# Editing a minibinder against an IS200-like transposase domain

Target, a transposase IS200-like domain-containing protein from Cyanophyceae: MPRLPRNLPSNCTFHITVRCNNKEFNLAKRATRELLLEVIAKAKKKFEFKLYGLCIMRNHVHYLLGSENPEELPKLMHWLNWYSAMVLNQFLHRTGHFWEQRYFSEAISNSDRDRILKTLRYIHANPKAAGFTYAFSNYGSYAQLTDDGLTEWHPAFLELATTLYQSG

Starting binder, 66 residues: MKLMTKKDIKKAEKFLKRIKKKEPFLYDILSGILKKIKKAKGSEKRRLLEAAWELYVEAYKYFVKR

Computed backbone of the complex, before any changes:
């Protein structure tokens, strides 16, 4: 990633993937995913951001994030990865790095609605593609049109959902 | 379905006091969950009680293995 803040594009949504260190399955237990959800809830109180997509796999996490001040996103990710590592290492009685030091990020223009929707589908399809039974995701919020209290619908999806509601 | 009872909540609070100094980050998150349970109502409270039971059992298991 280039230098903060020179290379953070405006009006974008960011797909971020964070992996457990050494490809370990340190999120396999439901309890670890519940703890991570609570750390994310704490982050929502500390930082200004929208969480459009979330999928917690056994060895990695997908985030789809937005913010009107995108320079906050690196600060958010630094805090989130640090704090969750401390919590999860204490819970699992681990030392050392919980996460890989580098995470993947991809910026998607907010005007590229098809790409955003494809990315959401990709994130929500990860449990099926990997054959896992205990992934935590916000797929249900989109599929059931329900508020989970933690994540938000992306405007690209809201446009699609509005069209569906107006039919009939 | 495994819901925390009022007795289980009291046991969890005693357990949290024991880990506060040694595991302050885990303490912060677990204590936050118990606070949410006290404020929650209806189906939200049931969901939190199920989640808290699993967390309490796993946290206690690892703590006592020392």
């Amino acid at each position: 990633m280039p230098r903060l803040p020179r290379n953070l594009p405006s009006n974008c949504t960011f797909h971020i993937t964070v992996r457990c260190n050494n490809k370990e399955f340190n999120l396999a237990k439901r309890a670890t995913r519940e703890l991570l959800l609570e750390v994310i809830a704490k982050a929502k109180k500390k930082f200004e951001f929208k969480l459009y997509g979330l999928c917690i796999m056994r060895n990695h996490v997908h985030y789809l994030l937005g913010s009107e001040n995108p320079e906050e996103l690196p600060k958010l990710m630094h805090w989130l990865n640090w704090y969750s590592a401390m919590v999860l290492n204490q819970f699992l009685h681990r030392t050392g790095h919980f996460w890989e030091q580098r995470y993947f990020s991809e910026a998607i223009s907010n005007s590229d609605r098809d790409r955003i929707l494809k990315t959401l589908r990709y994130i929500h399809a990860n449990p099926k593609a990997a054959g896992f039974t205990y992934a935590f995701s916000n797929y249900g919020s989109y599929a059931q049109l329900t508020d989970d209290g933690l994540t938000e619908w992306h405007p690209a999806f809201l446009e699609l959902a509005t069209t569906l509601y107006q039919s009939g | 379905m495994k819901l925390m009872t009022k007795k289980d909540i009291k046991k969890a609070e005693k357990f949290l006091k024991r880990i506060k100094k040694k595991e302050p980050f885990l303490y912060d998150i677990l204590s936050g969950i118990l606070k949410k349970i006290k404020k929650a109502k209806g189906s939200e409270k049931r969901r939190l009680l199920e989640a808290a039971w699993e967390l309490y059992v796993e946290a206690y298991k690892y703590f006592v293995k020392r």

The site is mostly helical, with the target's L35, V39, W82, Y83, M86, V87 and F91 forming a nonpolar surface bordered by polar and charged residues. The binder meets it mainly through helix 2 (F25 to K36) and helix 3 (E54 to Y62). All structures are computed, and every outcome is a prediction from a modelled interface, not a measurement.

## Round 1: E23M, K36F and A59V

This set is likely a setback. Loop residue M23 still touches target Q90, and V59 still meets target F91. F36, however, loses the lysine's salt bridge to target E38 and finds no steady partner, which is the most visible cost.

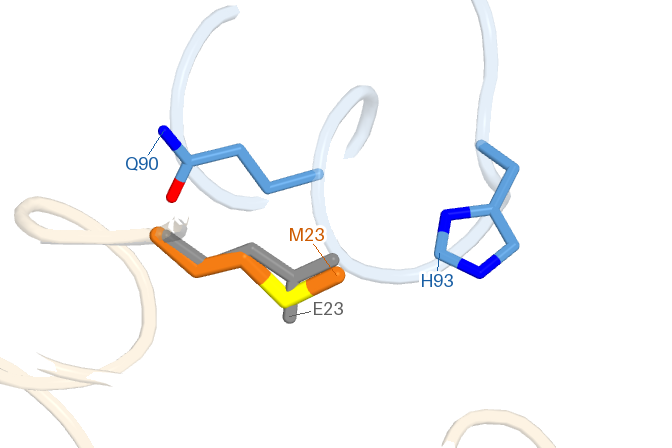
E23M near target Q90 and H93, with the old side chain in gray, the new one in orange and target residues in blue. Throughout, dashed lines are the polar contacts of just the one model drawn; some don't hold up in repeat predictions, and the text doesn't count them.

## Round 2: E23M, F25Y and L55D

Against the working design, this variant is predicted to be far worse. Y25 keeps the phenylalanine's contacts, and M23 stays on target Q90. D55 trades packing on target A31, E34 and L35 for a salt bridge to R30, placing its charge near the likewise negative E34. The binder shifts and its E58 and Y62 lose contacts, so the aspartate is the likeliest cause.

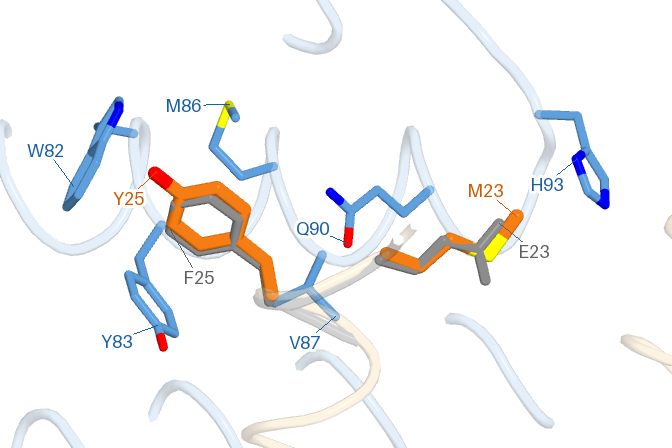
F25Y and E23M with target W82, Y83, M86, V87, Q90 and H93.

## Round 3: E54F, A59F and Y62D

Under these edits, the predicted interface becomes much weaker, with no reliable placement of the binder. F54 cannot keep the salt bridge to target R30, F59 adds bulk against target F91, and D62 removes the ring that met target H93. Any of these could matter.

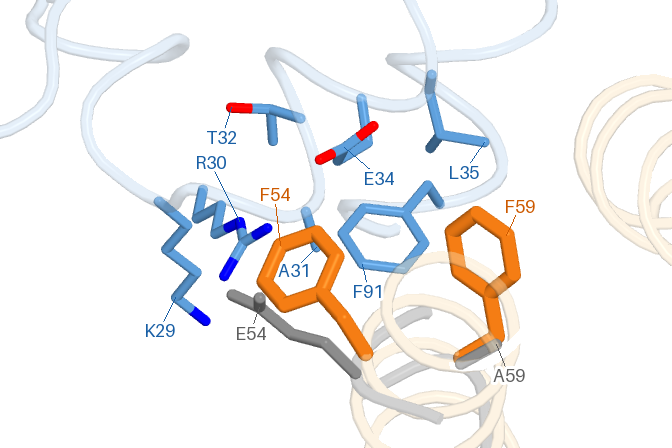
E54F and A59F laid onto the earlier pose, near target R30, A31 and F91.

## Round 4: E23D, E54K and A59G

This trio is likely a large setback, and its binding position is uncertain. K54 puts a positive charge where glutamate paired with target R30. G59 removes the methyl that touched target F91 and may loosen helix 3, while D23 shortens the side chain beside target Q90.

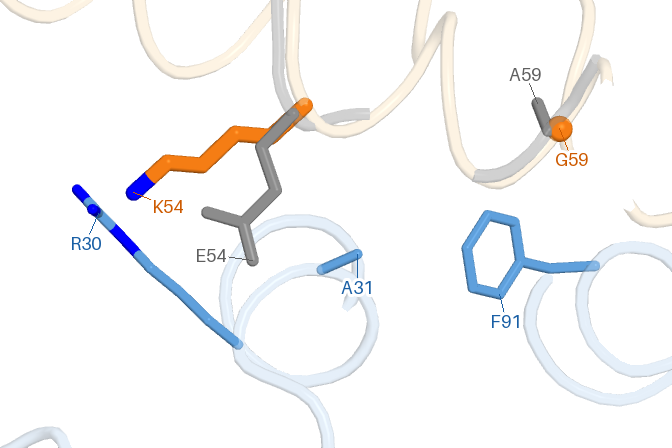
E54K and A59G laid onto the earlier pose, with target R30, A31 and F91.

## Round 5: F25V and E58L

The pair is predicted to fall far below the working design, with no dependable docking. F25 spans target W82, Y83, M86, V87 and Q90, a surface valine is probably too small to cover. L58 also gives up the charge that paired with target K29.

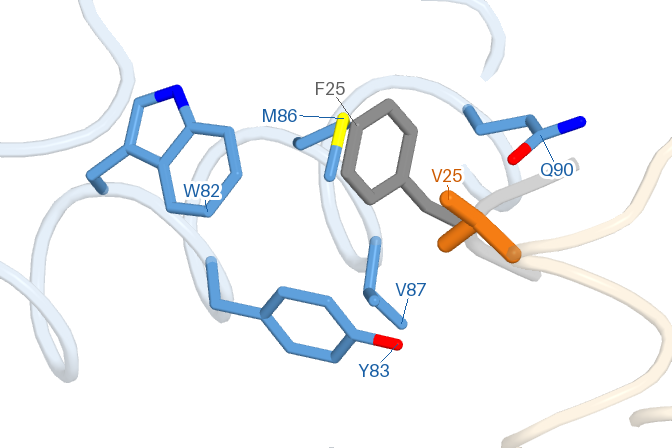
F25V with target W82, Y83, M86, V87 and Q90.

## Round 6: E23Q and L55Y

With these edits, modelled binding weakens sharply and no clear arrangement emerges. Q23 is a mild change beside target Q90. Tyrosine may fit poorly where L55 rests against target A31, E34 and L35.

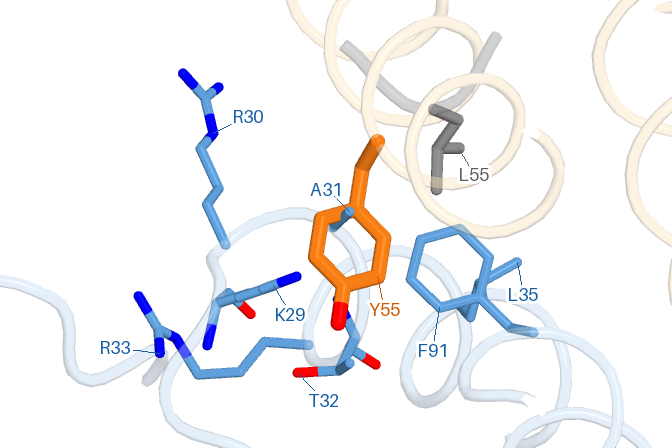
L55Y laid onto the earlier pose, near target A31, L35 and F91.

## Round 7: L26F and A59G

This pair is likely a major setback, and the binder has no trustworthy placement. F26 enlarges the side chain facing target L35, Q90 and F91, while G59 removes a contact with F91. Glycine's low helix propensity may contribute, but the effects cannot be separated here.

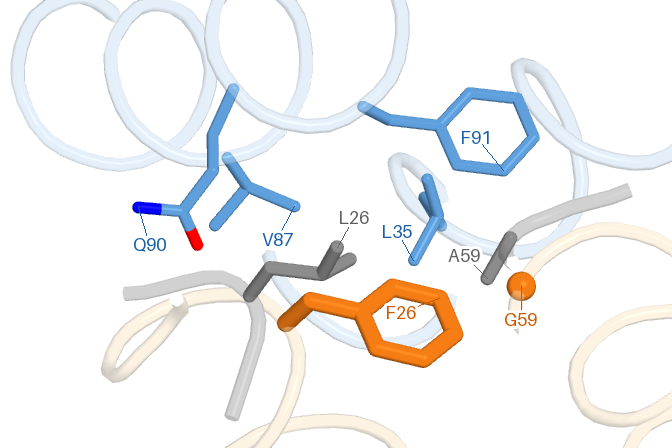
L26F and A59G with target L35, V87, Q90 and F91.

## Round 8: I33T and L55E

Compared with the working design, the prediction is far worse, with an uncertain binding position. T33 shrinks the side chain touching target E38. E55 replaces nonpolar packing with a negative charge near target E34, plausibly repeating the trouble with aspartate.

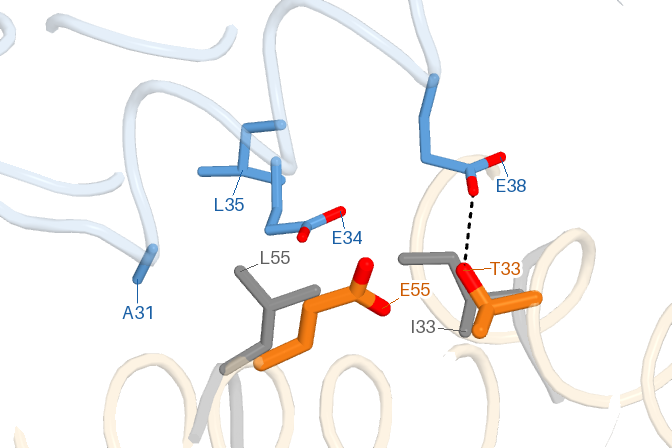
L55E and I33T with target A31, E34, L35 and E38.

## Round 9: I29V and Y62H

Under these edits, the predicted interface is neither stronger nor weaker. The shorter V29 keeps target L35, E38 and V87 but no longer reaches V39 or Y83. H62 adds a hydrogen bond to target H93, and binder L55 gains contact with target F91. Gains may offset losses, and the working design stays unchanged.

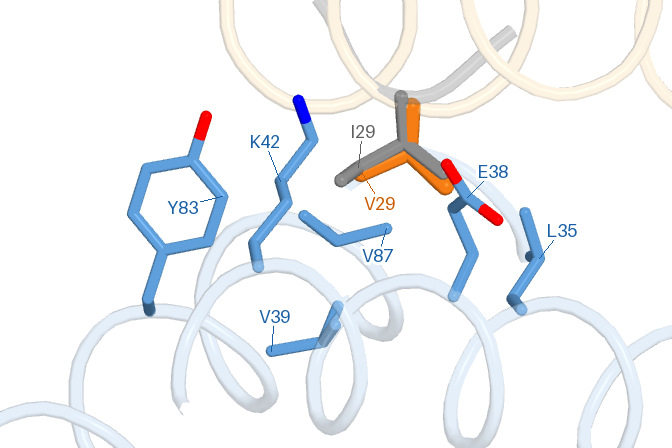
I29V with target L35, E38, V39, K42, Y83 and V87.

## Round 10: L26I, L55P and Y62N

This set is likely a large setback, leaving no convincing complex. Proline probably disrupts helix 3 where L55 meets target A31, E34 and L35. I26 also changes the shape facing target L35 and F91, and N62 removes the ring beside target H93.

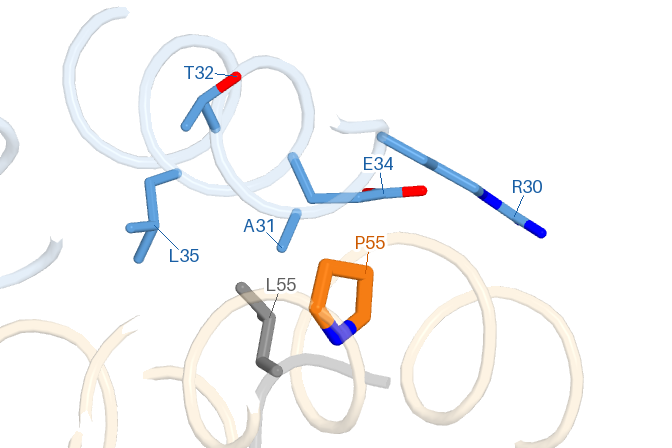
L55P laid onto the earlier pose, near target A31, E34 and L35.

## Round 11: E23R and G32S

This variant is predicted to be better and becomes the working design. R23 keeps its contact with target Q90 and adds a hydrogen bond to H93. In helix 2, where glycine had no steady partner, S32 touches and hydrogen-bonds to target E38. Binder Y62 also picks up target F91. Either new donor could account for the gain.

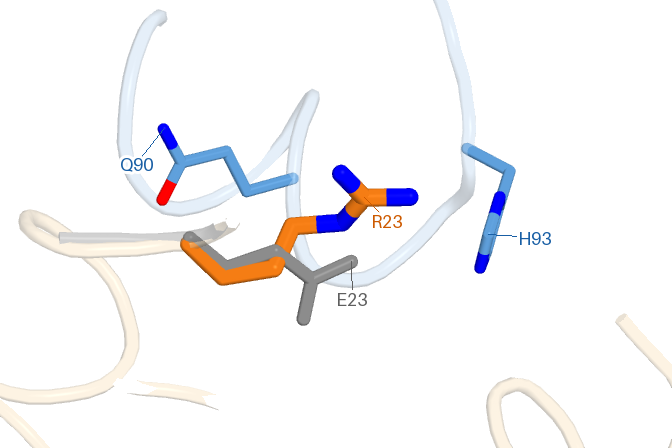
E23R with target Q90 and H93.

## Round 12: L26F and R66E

Under this pair, the predicted interface becomes stronger, and both edits carry forward. F26 keeps target L35 and F91 and the backbone hydrogen bond to Q90, though it no longer rests against Q90. Terminal E66 only grazes target H93, which the arginine leaned on.

Helix 3 changes partners. Binder E50 takes over the salt bridge to target R30 from E54, and binder R47 reaches target E34. Binder L55 gains target F91 as A59 and Y62 lose it. F26 evidently can fit, which casts suspicion on A59G in round 7, although the background differs.

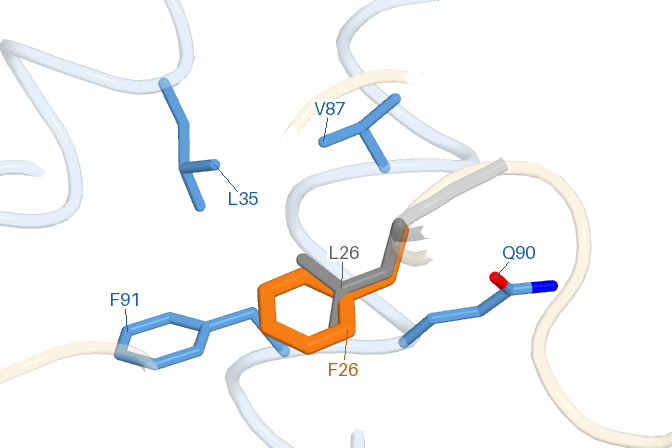
L26F with target L35, V87, Q90 and F91.

## Round 13: F25P and F63Y

These edits are likely a major setback. P25 retains only target M86 and Q90, losing W82, Y83 and V87. Neighbouring binder F26 loses target L35 and its backbone hydrogen bond to Q90, despite new contacts elsewhere. Position 63 has no steady target contact either way, which points toward the proline.

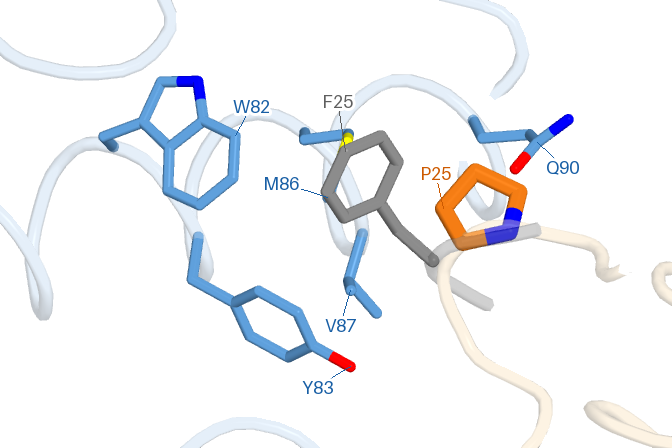
F25P with target W82, Y83, M86, V87 and Q90.

## Round 14: F25P, F26L and Y62N

Against the working design, the prediction is again far worse. P25 loses target W82 and the backbone hydrogen bond to Q90. L26 regains packing on target Q90, and N62 hydrogen-bonds to the backbone of target F91, but these apparently cannot make up for the missing ring at 25.

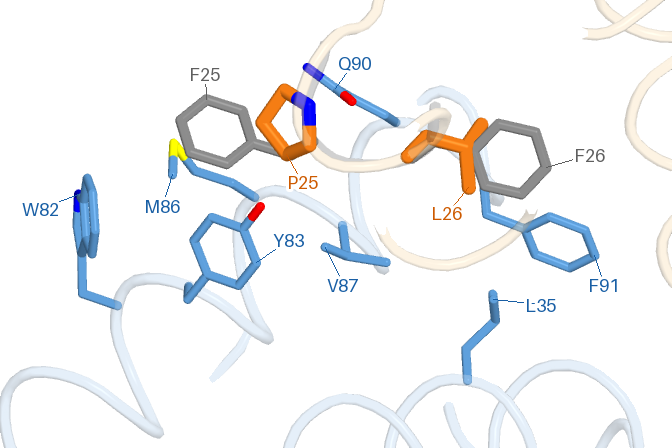
F25P and F26L with target L35, W82, Y83, M86, V87, Q90 and F91.

## Round 15: L48N and E54Q

With these helix 3 edits, modelled binding becomes much weaker and the placement unreliable. L48 has no steady target contact, and E54 now only brushes target R30 and A31, so contacts do not explain the result. Asparagine may destabilize the binder's own fold.

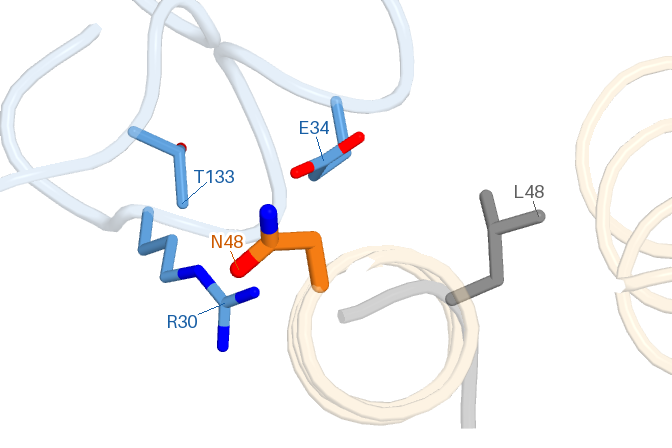
L48N laid onto the earlier pose, with target R30, E34 and T133.

## Round 16: F25L and K36R

This pair is likely a large setback. R36 keeps the salt bridge to target E38 but not the packing. L25 loses target W82 and the backbone hydrogen bond to Q90, while binder I29 slips off target V39 and Y83. Being nonpolar is apparently not enough at 25, and the ring's reach may matter.

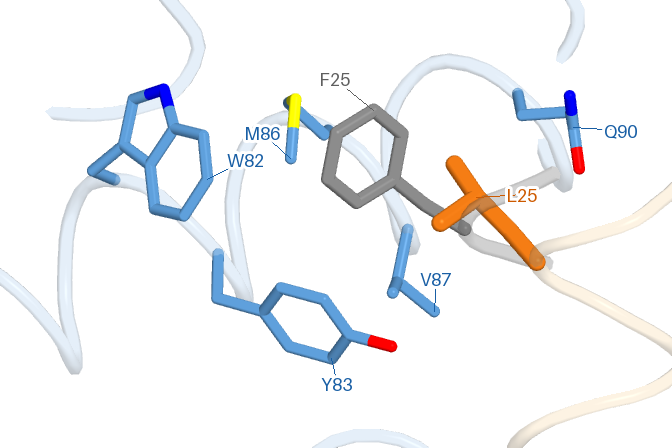
F25L with target W82, Y83, M86, V87 and Q90.

## Round 17: L30F, E58Q and Y62N

This variant is predicted to improve on the working design and replaces it. Q58 stays on target F91 but loses the salt bridge to K29. N62 trades packing on target H93 for a hydrogen bond to the backbone of F91, a bond that suits its short amide. F30, like the leucine before it, has no steady target contact and may act through the fold. No edit can take sole credit.

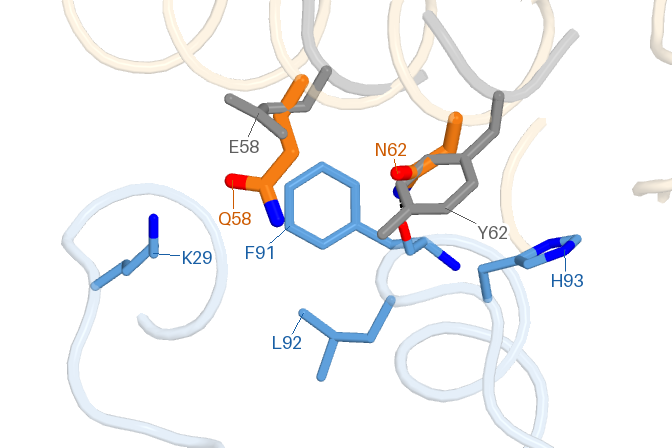
E58Q and Y62N with target K29, F91, L92 and H93.

## The resulting design

The best design carries E23R, L26F, L30F, G32S, E58Q, Y62N and R66E. It is predicted to be far better than the start, with a confidently modelled interface.

Final sequence: MKLMTKKDIKKAEKFLKRIKKKRPFFYDIFSSILKKIKKAKGSEKRRLLEAAWELYVQAYKNFVKE

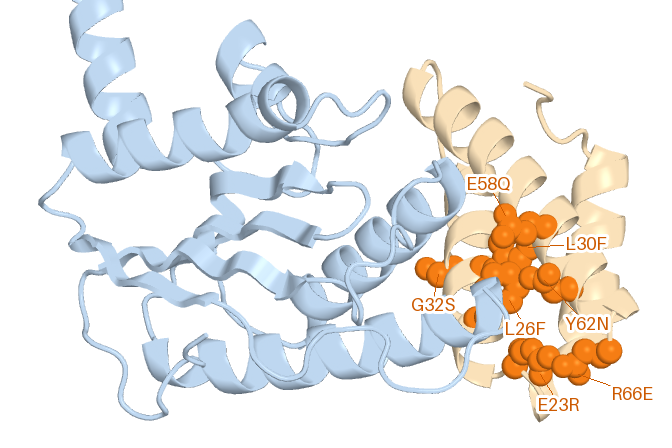
The final complex, with the target in pale blue, the binder in pale orange and side chains that differ from the start as orange spheres.

## What this target wants

Every round combines edits, so preferences at single positions are inferences. The predictions favor a nonpolar centre, with binder F25 across target W82, Y83, M86 and V87, and binder F26 and L55 against target L35 and F91. Binder I29 fills the space by target L35, V39 and Y83, though valine is tolerated alongside Y62H. The binder's backbone at 25 and 26 hydrogen-bonds to target Q90.

Around that centre, the predictions favor complementary polar side chains. Binder D28 pairs with target K42, S32 and K36 with target E38, R47 with target E34, and E50 with target R30. Binder N62 reaches the backbone of target F91, and E66 hydrogen-bonds to target H93 in the final model. The salt bridge to target K29 appears dispensable.

The predictions argue against smaller side chains or proline at binder position 25, against acids, tyrosine or proline at 55, and against glycine at 59. Every variant that replaces F25, L55 or E54 is predicted to be far worse, even where the residue's contacts look minor.